# Mutations in a minibinder against a phage VRR-NUC domain protein

The surface covered by the binder consisted of several helices and adjoining loops of the target, a VRR-NUC domain-containing protein from an uncultured Caudovirales phage. All structures were predicted, and the binding outcomes were computed from them rather than measured.

Target sequence: MNVKTFKKTYKKSVPKPKNAPESEANQQEIVIKYLRLAYPHALYCASAGGMRTSYLQAIKMKRTGYVKGFPDLFIYEPNQDYHGLAIEMKKEKKGVASPEQKSWQEQLRNRGYASYICKGSEEAIKVIDEYFNS

Starting binder, 71 residues: EIIDFDELKALLKLAGIKEEDEAFKAFEKLYKKNKGKLTNRIIARLIFLVQQGGKVDDDYLDKEFREVRER

Backbone model:
């Protein structure tokens, strides 16, 4: 069955979907749901570095090892070319990486990791699929 | 990794699609038509399509369906 036939069947069978918010957190949730379904054995962890914190909590994070700009999602699965995959999530319309994020990307790539800045969930999912199927 | 029907149900439950949902019936029809050709990745991409309201790139998904059928 092709995608066109499935989409016709799907439209008959489901109510209208809710509009998805464009926040980075909501886009990341979509990516995590996909990752769990498509690659259920993949070892991954998300970073808490983008979460709102108090000033004192931010100081404690730094003192206990957090480095600014660390990627939002890290997949600890090697492929034939790389030791792992780091993904920084951005809103589809506001996808500008900070200097710290760009530095992390460069340093990871120099050490044999794949590293991408992805504008939205669809781009991140394509990157993940290509990583696991290269 | 070709899935069976029990594995499909587990994937749909994990995605929040219950047996009483009409989306479940769509996936059941897909399974019956494509038994022996479906993988975790294909189902995950179709679940993504459902949850995104059909915004997923059709060419991207058509490539994946073609590659699975040609194995």
């Amino acid at each position: 069955m092709n995608v066109k036939t499935f989409k016709k069947t799907y439209k008959k069978s489901v109510p209208k979907p809710k509009n998805a918010p464009e926040s980075e957190a909501n886009q990341q949730e979509i990516v995590i749901k996909y990752l769990r379904l498509a690659y259920p054995h993949a070892l991954y962890c998300a970073s808490a570095g983008g979460m709102r914190t108090s000033y004192l909590q931010a100081i404690k994070m730094k003192r206990t090892g957090y480095v600014k700009g660390f990627p939002d999602l890290f997949i600890y699965e090697p492929n034939q070319d790389y030791h792992g995959l780091a993904i920084e999530m951005k809103k589809e319309k506001k996808g500008v990486a900070s200097p710290e994020q760009k530095s992390w990307q460069e340093q990871l790539r120099n050490r044999g990791y794949a590293s991408y800045i992805c504008k939205g969930s669809e781009e991140a999912i394509k990157v993940i699929d290509e990583y696991f199927n290269s | 990794e070709i899935i069976d029907f029990d594995e499909l149900k587990a994937l749909l439950k994990l995605a929040g699609i219950k047996e009483e949902d009409e989306a479940f019936k769509a996936f059941e029809k897909l399974y019956k038509k494509n038994k022996g050709k479906l993988t975790n990745r294909i189902i995950a991409r179709l679940i993504f399509l459902v949850q995104q309201g059909g915004k997923v790139d059709d060419d991207y998904l058509d490539k994946e369906f073609r590659e699975v059928r040609e194995r």

Initially, binder helix 1 lay against target L37, and helix 3 ran across target Y34, A38, I30 and I125. Helices 2 and 4 met the target's N-terminal segment. Each design was made from the best design so far and compared with it.

## Q51D

The Q51D mutation seemed to help predicted binding. In helix 3, glutamine had only grazed target K33, whereas aspartate formed a salt bridge with it. This charge pairing probably explained the gain, although binder N34 lost a hydrogen bond to target M1. D51 was carried forward.

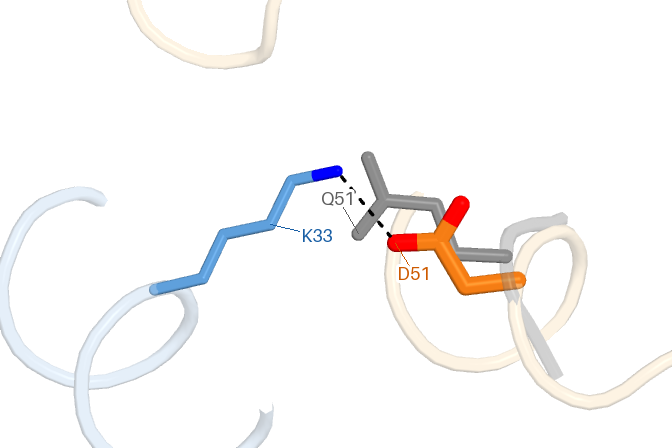
Q51D beside target K33, with the old side chain gray, the new one orange and target residues blue. Each close-up shows one of several predicted models, with close polar atoms joined by dashes; the text follows the consensus of the predictions, so the two can differ.

## N34S

In the presence of N34S, predicted binding appeared diminished. The loop asparagine had lightly touched target M1, while serine made no lasting contact, and binder F27 left target Y10. These peripheral losses may have accounted for the decline. N34 stayed.

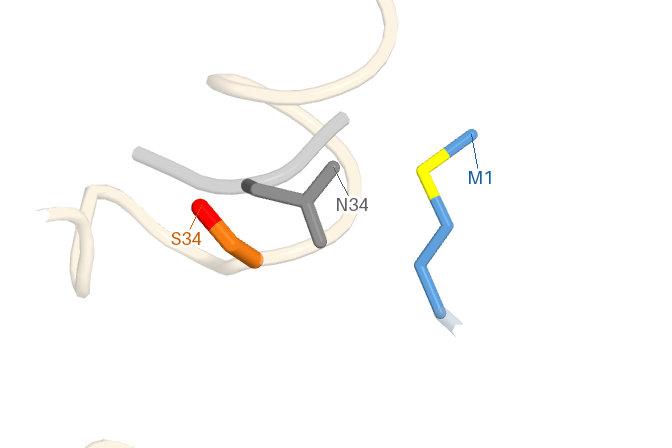
N34S with target M1.

## L49I, D51N and L61F

Combining L49I, D51N and L61F gave a much looser predicted binder, with no reliable placement on the target. Binder L49 and L61 had rested against target K7 and V3, respectively. Neutral asparagine could not retain the salt bridge to target K33, a plausible cause, but no mutation was isolated. All were discarded.

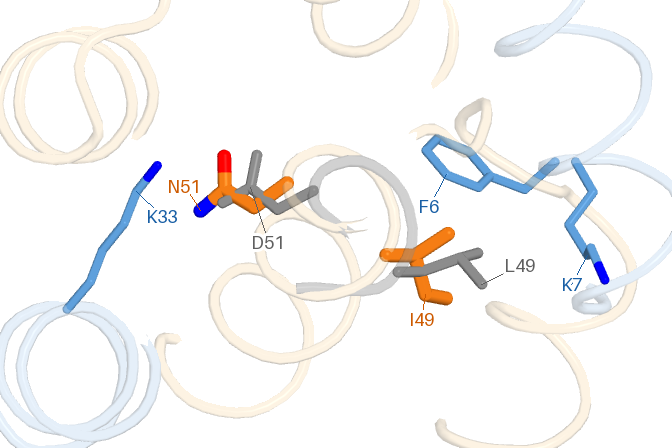
D51N and L49I overlaid on the earlier pose, with target F6, K7 and K33.

## E22H

With E22H, predicted affinity was maintained. The helix 2 glutamate had touched target S13, whereas histidine had no steady partner in a shifted pose, suggesting a dispensable contact. E22 stayed.

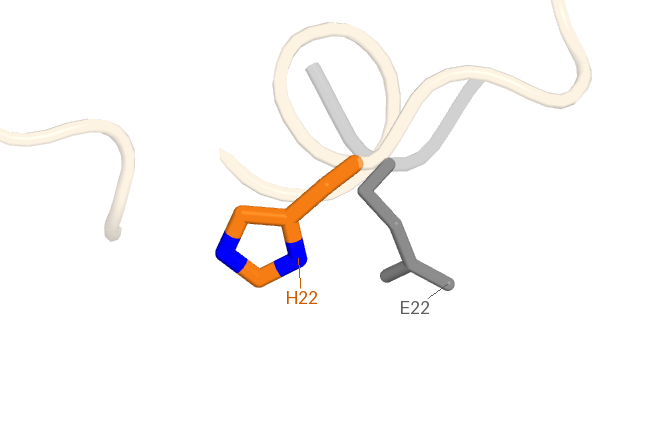
E22H, with the old binder overlaid on the new pose.

## N40E

The sequence containing N40E was predicted to bind far more loosely. Asparagine, in helix 3, had hydrogen-bonded to the backbone of target L37 and contacted A38; the mutant could not be placed with confidence. Glutamate's side chain cannot normally donate a hydrogen bond and would probably suit a backbone carbonyl poorly. It was rejected.

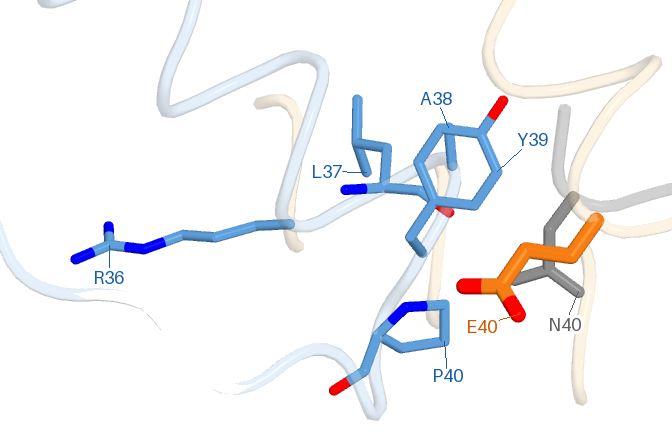
N40E overlaid on the earlier pose, with target R36 through P40.

## A23V

The binder bearing A23V performed like the best design so far in prediction. The helix 2 alanine had contacted target Y10 and V14, but valine did not. As the pose shifted, binder R45 left target Y34 and paired with E122, while binder F27 and L46 lost contacts. These changes may have offset one another. A23 stayed.

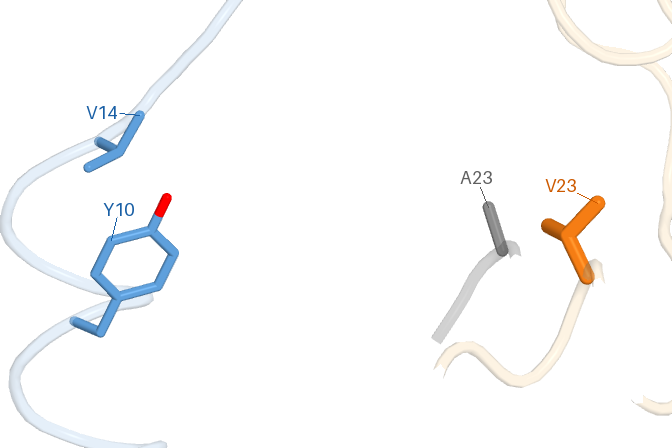
A23V with target Y10 and V14.

## F48Y

The F48Y mutation seemed to strengthen modelled binding. In helix 3, tyrosine preserved phenylalanine's packing against target I30, E122 and I125 and added a hydrogen bond to S121, suggesting that a hydroxyl suited this patch's polar edge. The pose also shifted, pairing binder R45 with target E122 and releasing contacts with target F6 and Y10. Y48 was carried forward.

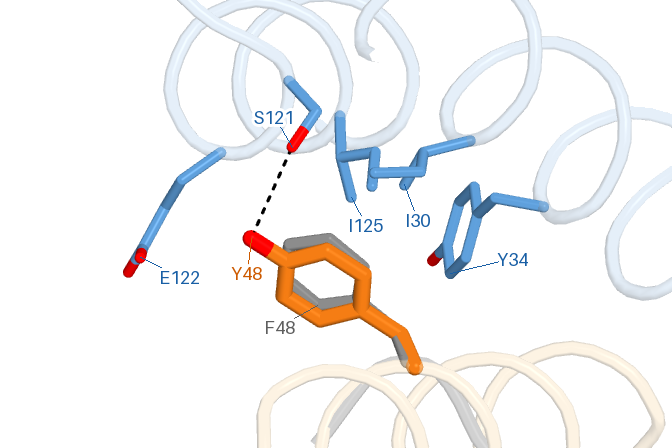
F48Y among target I30, Y34, S121, E122 and I125.

## A15R

With A15R present, predicted binding appeared greatly diminished. The helix 1 alanine had nestled against target L37, with a backbone hydrogen bond to K33. Arginine instead brought positive charge close to that lysine, and in the shifted pose binder L14 also left target L37. Repulsion and bulk were likely causes. A15 stayed.

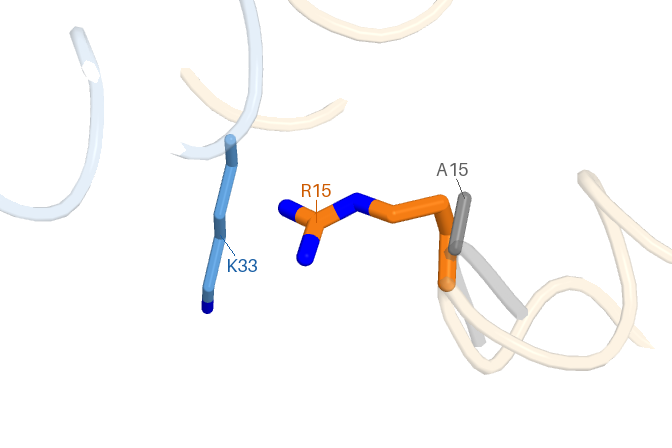
A15R near target K33, with the old binder overlaid on the new pose.

## G53T and R71Q

Together, G53T and R71Q gave a tighter predicted binder. Neither position, in helix 3 or at the C-terminus, steadily touched the target before or after. The pose shifted, but the contacts did not explain the gain. Both mutations were carried forward.

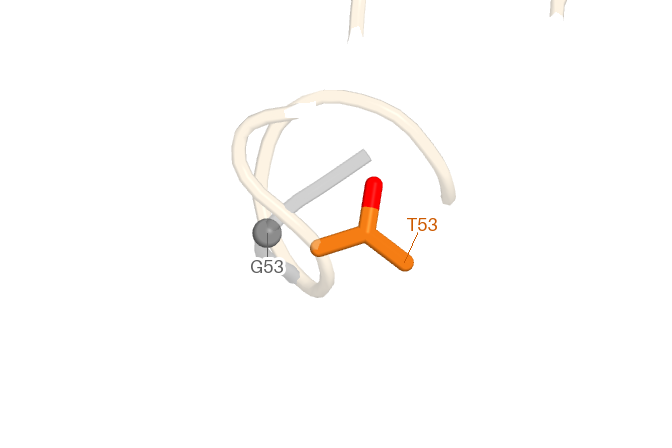
G53T, with no target residue close enough to draw.

## N40I, R41K and R45K

With N40I, R41K and R45K, predicted affinity worsened sharply, and no dependable pose emerged. These helix 3 positions had contacted target L37 and A38, D129, and Y34, respectively. Isoleucine lacks a side-chain hydrogen-bond donor, and lysine keeps arginine's charge without its broad, flat end. Any of these might have mattered, and none was kept.

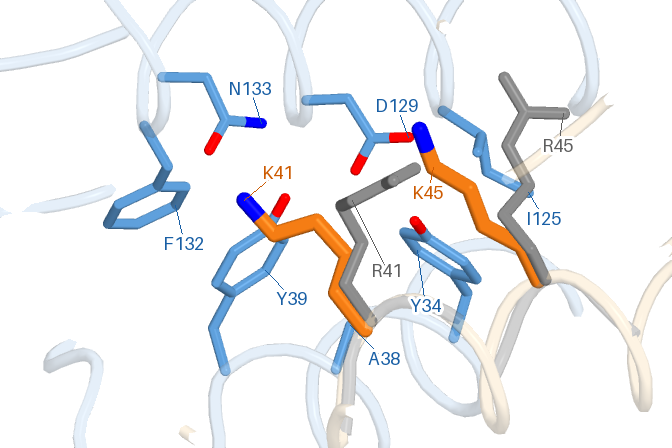
R41K and R45K overlaid on the earlier pose, with target residues including Y34, I125 and D129.

## Q52M

The sequence containing Q52M bound with essentially unchanged predicted tightness. Glutamine, in helix 3, had only brushed target I30. Methionine lay against I30 and P17 and formed a backbone-to-backbone hydrogen bond with target K18, yet the added contacts brought no evident benefit. Q52 stayed.

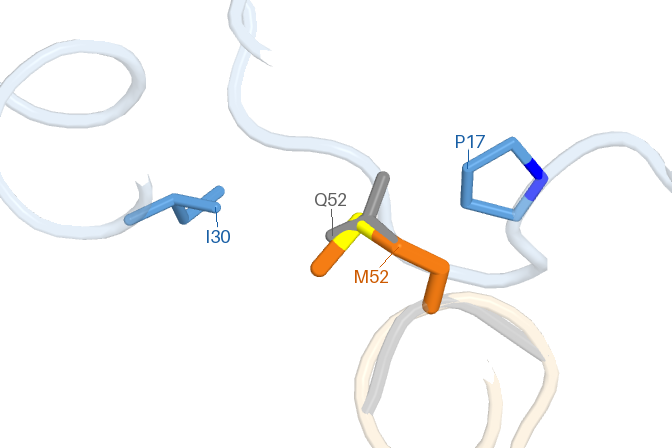
Q52M with target P17 and I30, the old binder overlaid on the new pose.

## N40R

The binder bearing N40R was predicted to match the best design so far. Arginine kept the hydrogen bond to the target L37 backbone and, in a shifted pose, contacted P40 instead of A38. Its tolerance, unlike that of glutamate, was consistent with a need for a donor here. The mutation was not adopted at this step.

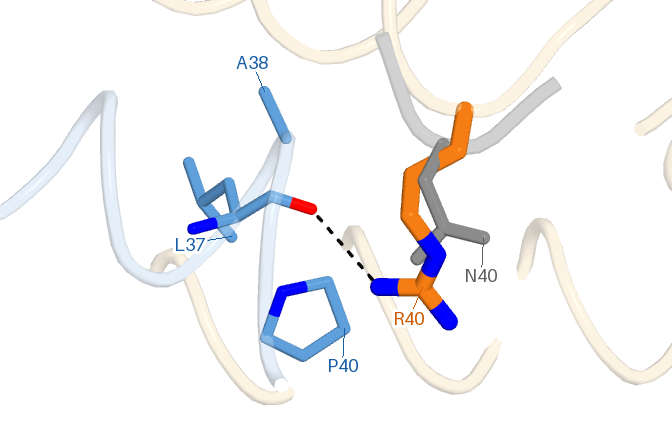
N40R with target L37, A38 and P40.

## I43T

The I43T mutation seemed to do nothing to predicted binding. Although in helix 3, neither side chain made sustained contact with the target, which probably explained the indifference. I43 stayed.

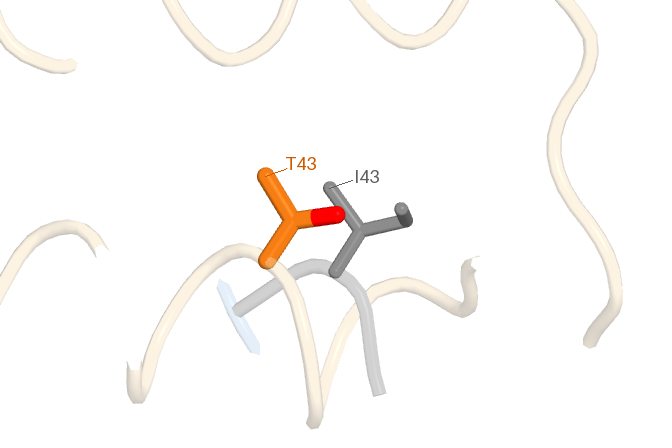
I43T, with no target residue within drawing range.

## L11M and A44E

In the presence of L11M and A44E, modelled binding appeared much weaker, and the binder's placement became uncertain. Binder L11 had touched target L37, while A44 had fitted against target Y34, L37 and A38. A larger, charged side chain in that hydrophobic space was the likelier problem, though it was not tested alone. Both were discarded.

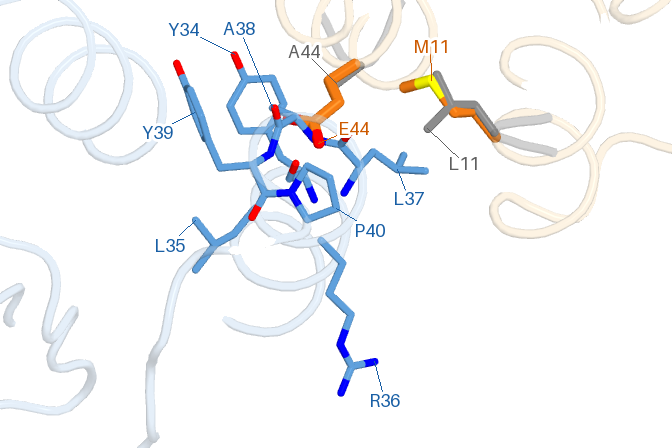
A44E and L11M overlaid on the earlier pose, with target Y34 through P40.

## L11I, L14K and N40R

The combination of L11I, L14K and N40R yielded a tighter predicted binder, in a shifted pose. In helix 1, I11 only skimmed target L37, while K14 retained leucine's contact with L37 and added a hydrogen bond to the target R36 backbone. Binder R40 kept the backbone hydrogen bond and lay across target L37, A38 and P40. Since N40R alone had been neutral, the helix 1 mutations probably contributed, perhaps in concert with it. All three were carried forward.

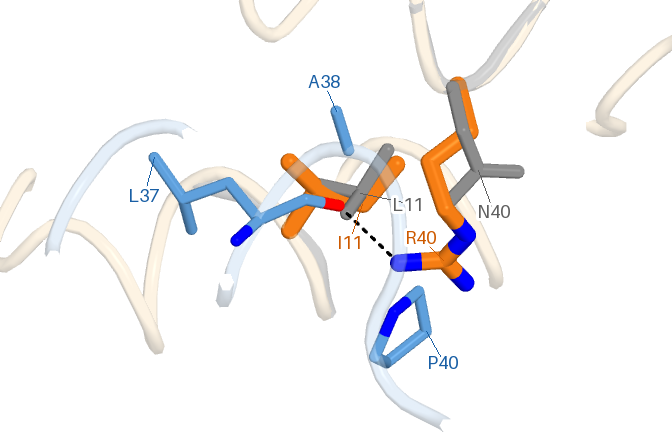
N40R and L11I with target L37, A38 and P40, the old binder overlaid on the new pose.

## R41Y

With R41Y, predicted affinity fell steeply. Arginine had lain against target D129 and formed a salt bridge with it, while the mutant had no trustworthy pose. Tyrosine probably could not substitute for arginine's charge and flexible reach. R41 stayed.

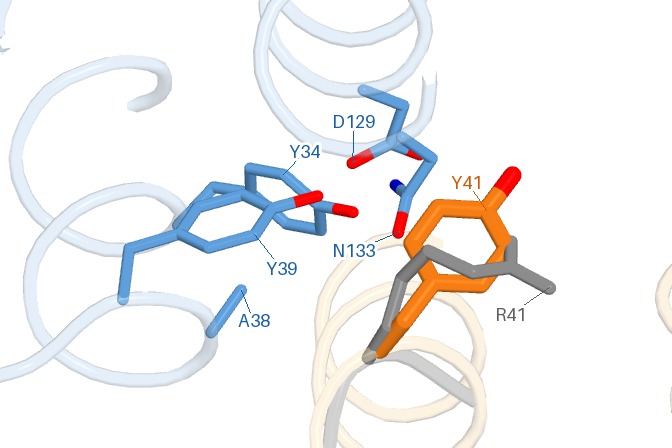
R41Y overlaid on the earlier pose, with target residues including Y34, D129 and N133.

## K13R

The sequence containing K13R was predicted to bind about as tightly as before. The pose shifted, but this helix 1 position kept its charge and remained without a steady target partner. K13 stayed.

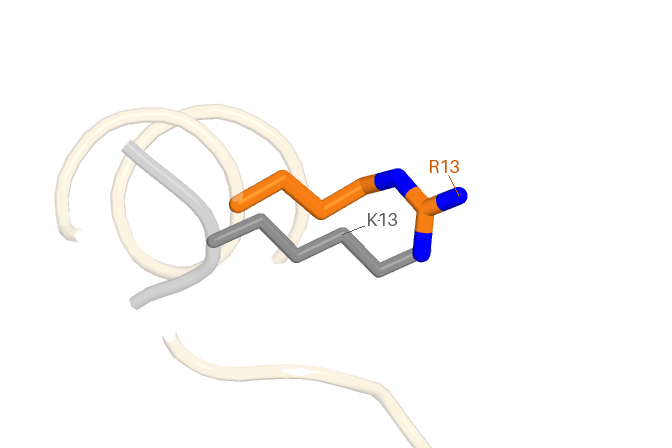
K13R, with no target residue near enough to show.

## N34E and E70A

The binder bearing N34E and E70A fell far short of the best design so far in predicted binding. Neither the loop position nor the helix 4 position held a target contact before or after. In the shifted pose, binder K14 and A15 lost their hold on target R36 and L37, although binder R41 and L46 gained contacts. The effect was apparently indirect and could not be assigned to either mutation. Both were discarded.

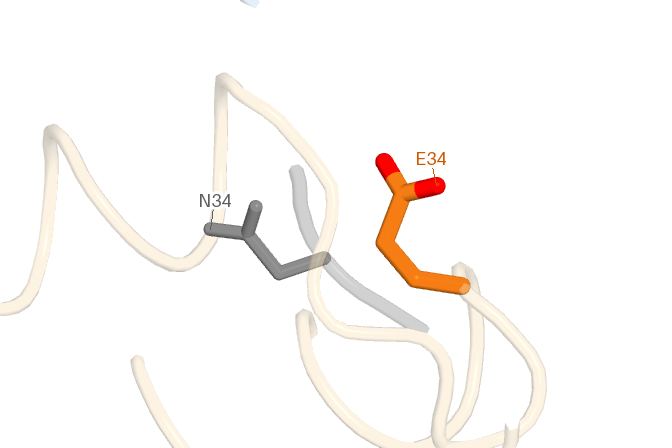
N34E, with the old binder overlaid on the new pose.

## R45T

The R45T mutation seemed to hurt predicted binding severely, leaving no credible pose. In helix 3, arginine had stretched along target Y34 and I125 and formed a salt bridge with D129. Short, neutral threonine presumably could provide neither that packing nor the charge. R45 stayed.

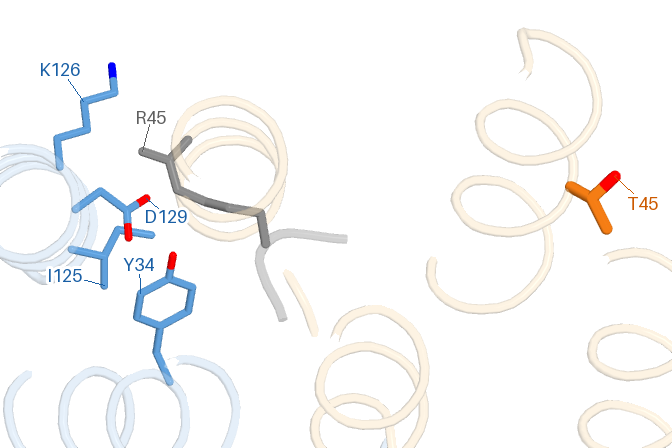
R45T overlaid on the earlier pose, with target Y34, I125, K126 and D129.

## The resulting binder

The best design overall carried L11I, L14K, N40R, F48Y, Q51D, G53T and R71Q. It was predicted to bind far better than the starting binder, through a confidently modelled interface.

Final sequence: EIIDFDELKAILKKAGIKEEDEAFKAFEKLYKKNKGKLTRRIIARLIYLVDQTGKVDDDYLDKEFREVREQ

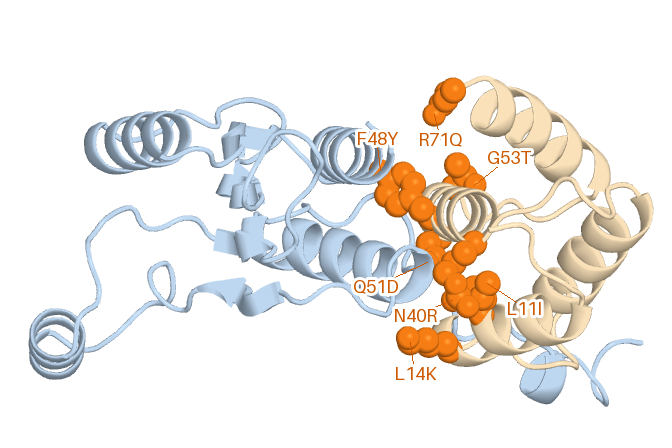
The final complex, with the target pale blue, the binder pale orange and side chains differing from the start shown as orange spheres.

## What the predictions favored

Binder helix 3 carried most of the interface, supported by positions 14 and 15 of helix 1. Around target L37, the predictions favored small residues at binder positions 15 and 44, hydrophobic I47, and hydrogen-bond donors at 40 (asparagine or arginine) and possibly 14 (lysine) facing the target backbone. They favored arginines at binder positions 41 and 45 for target D129, tyrosine at 48 for target I30, I125 and S121, and aspartate at 51 for target K33.

The predictions disfavored a bulky positive residue at binder position 15, glutamate at 40, replacement of either arginine at 41 or 45 and, less certainly, glutamate at 44. Designs that changed binder N34 also fared worse, despite its distance from the core contacts.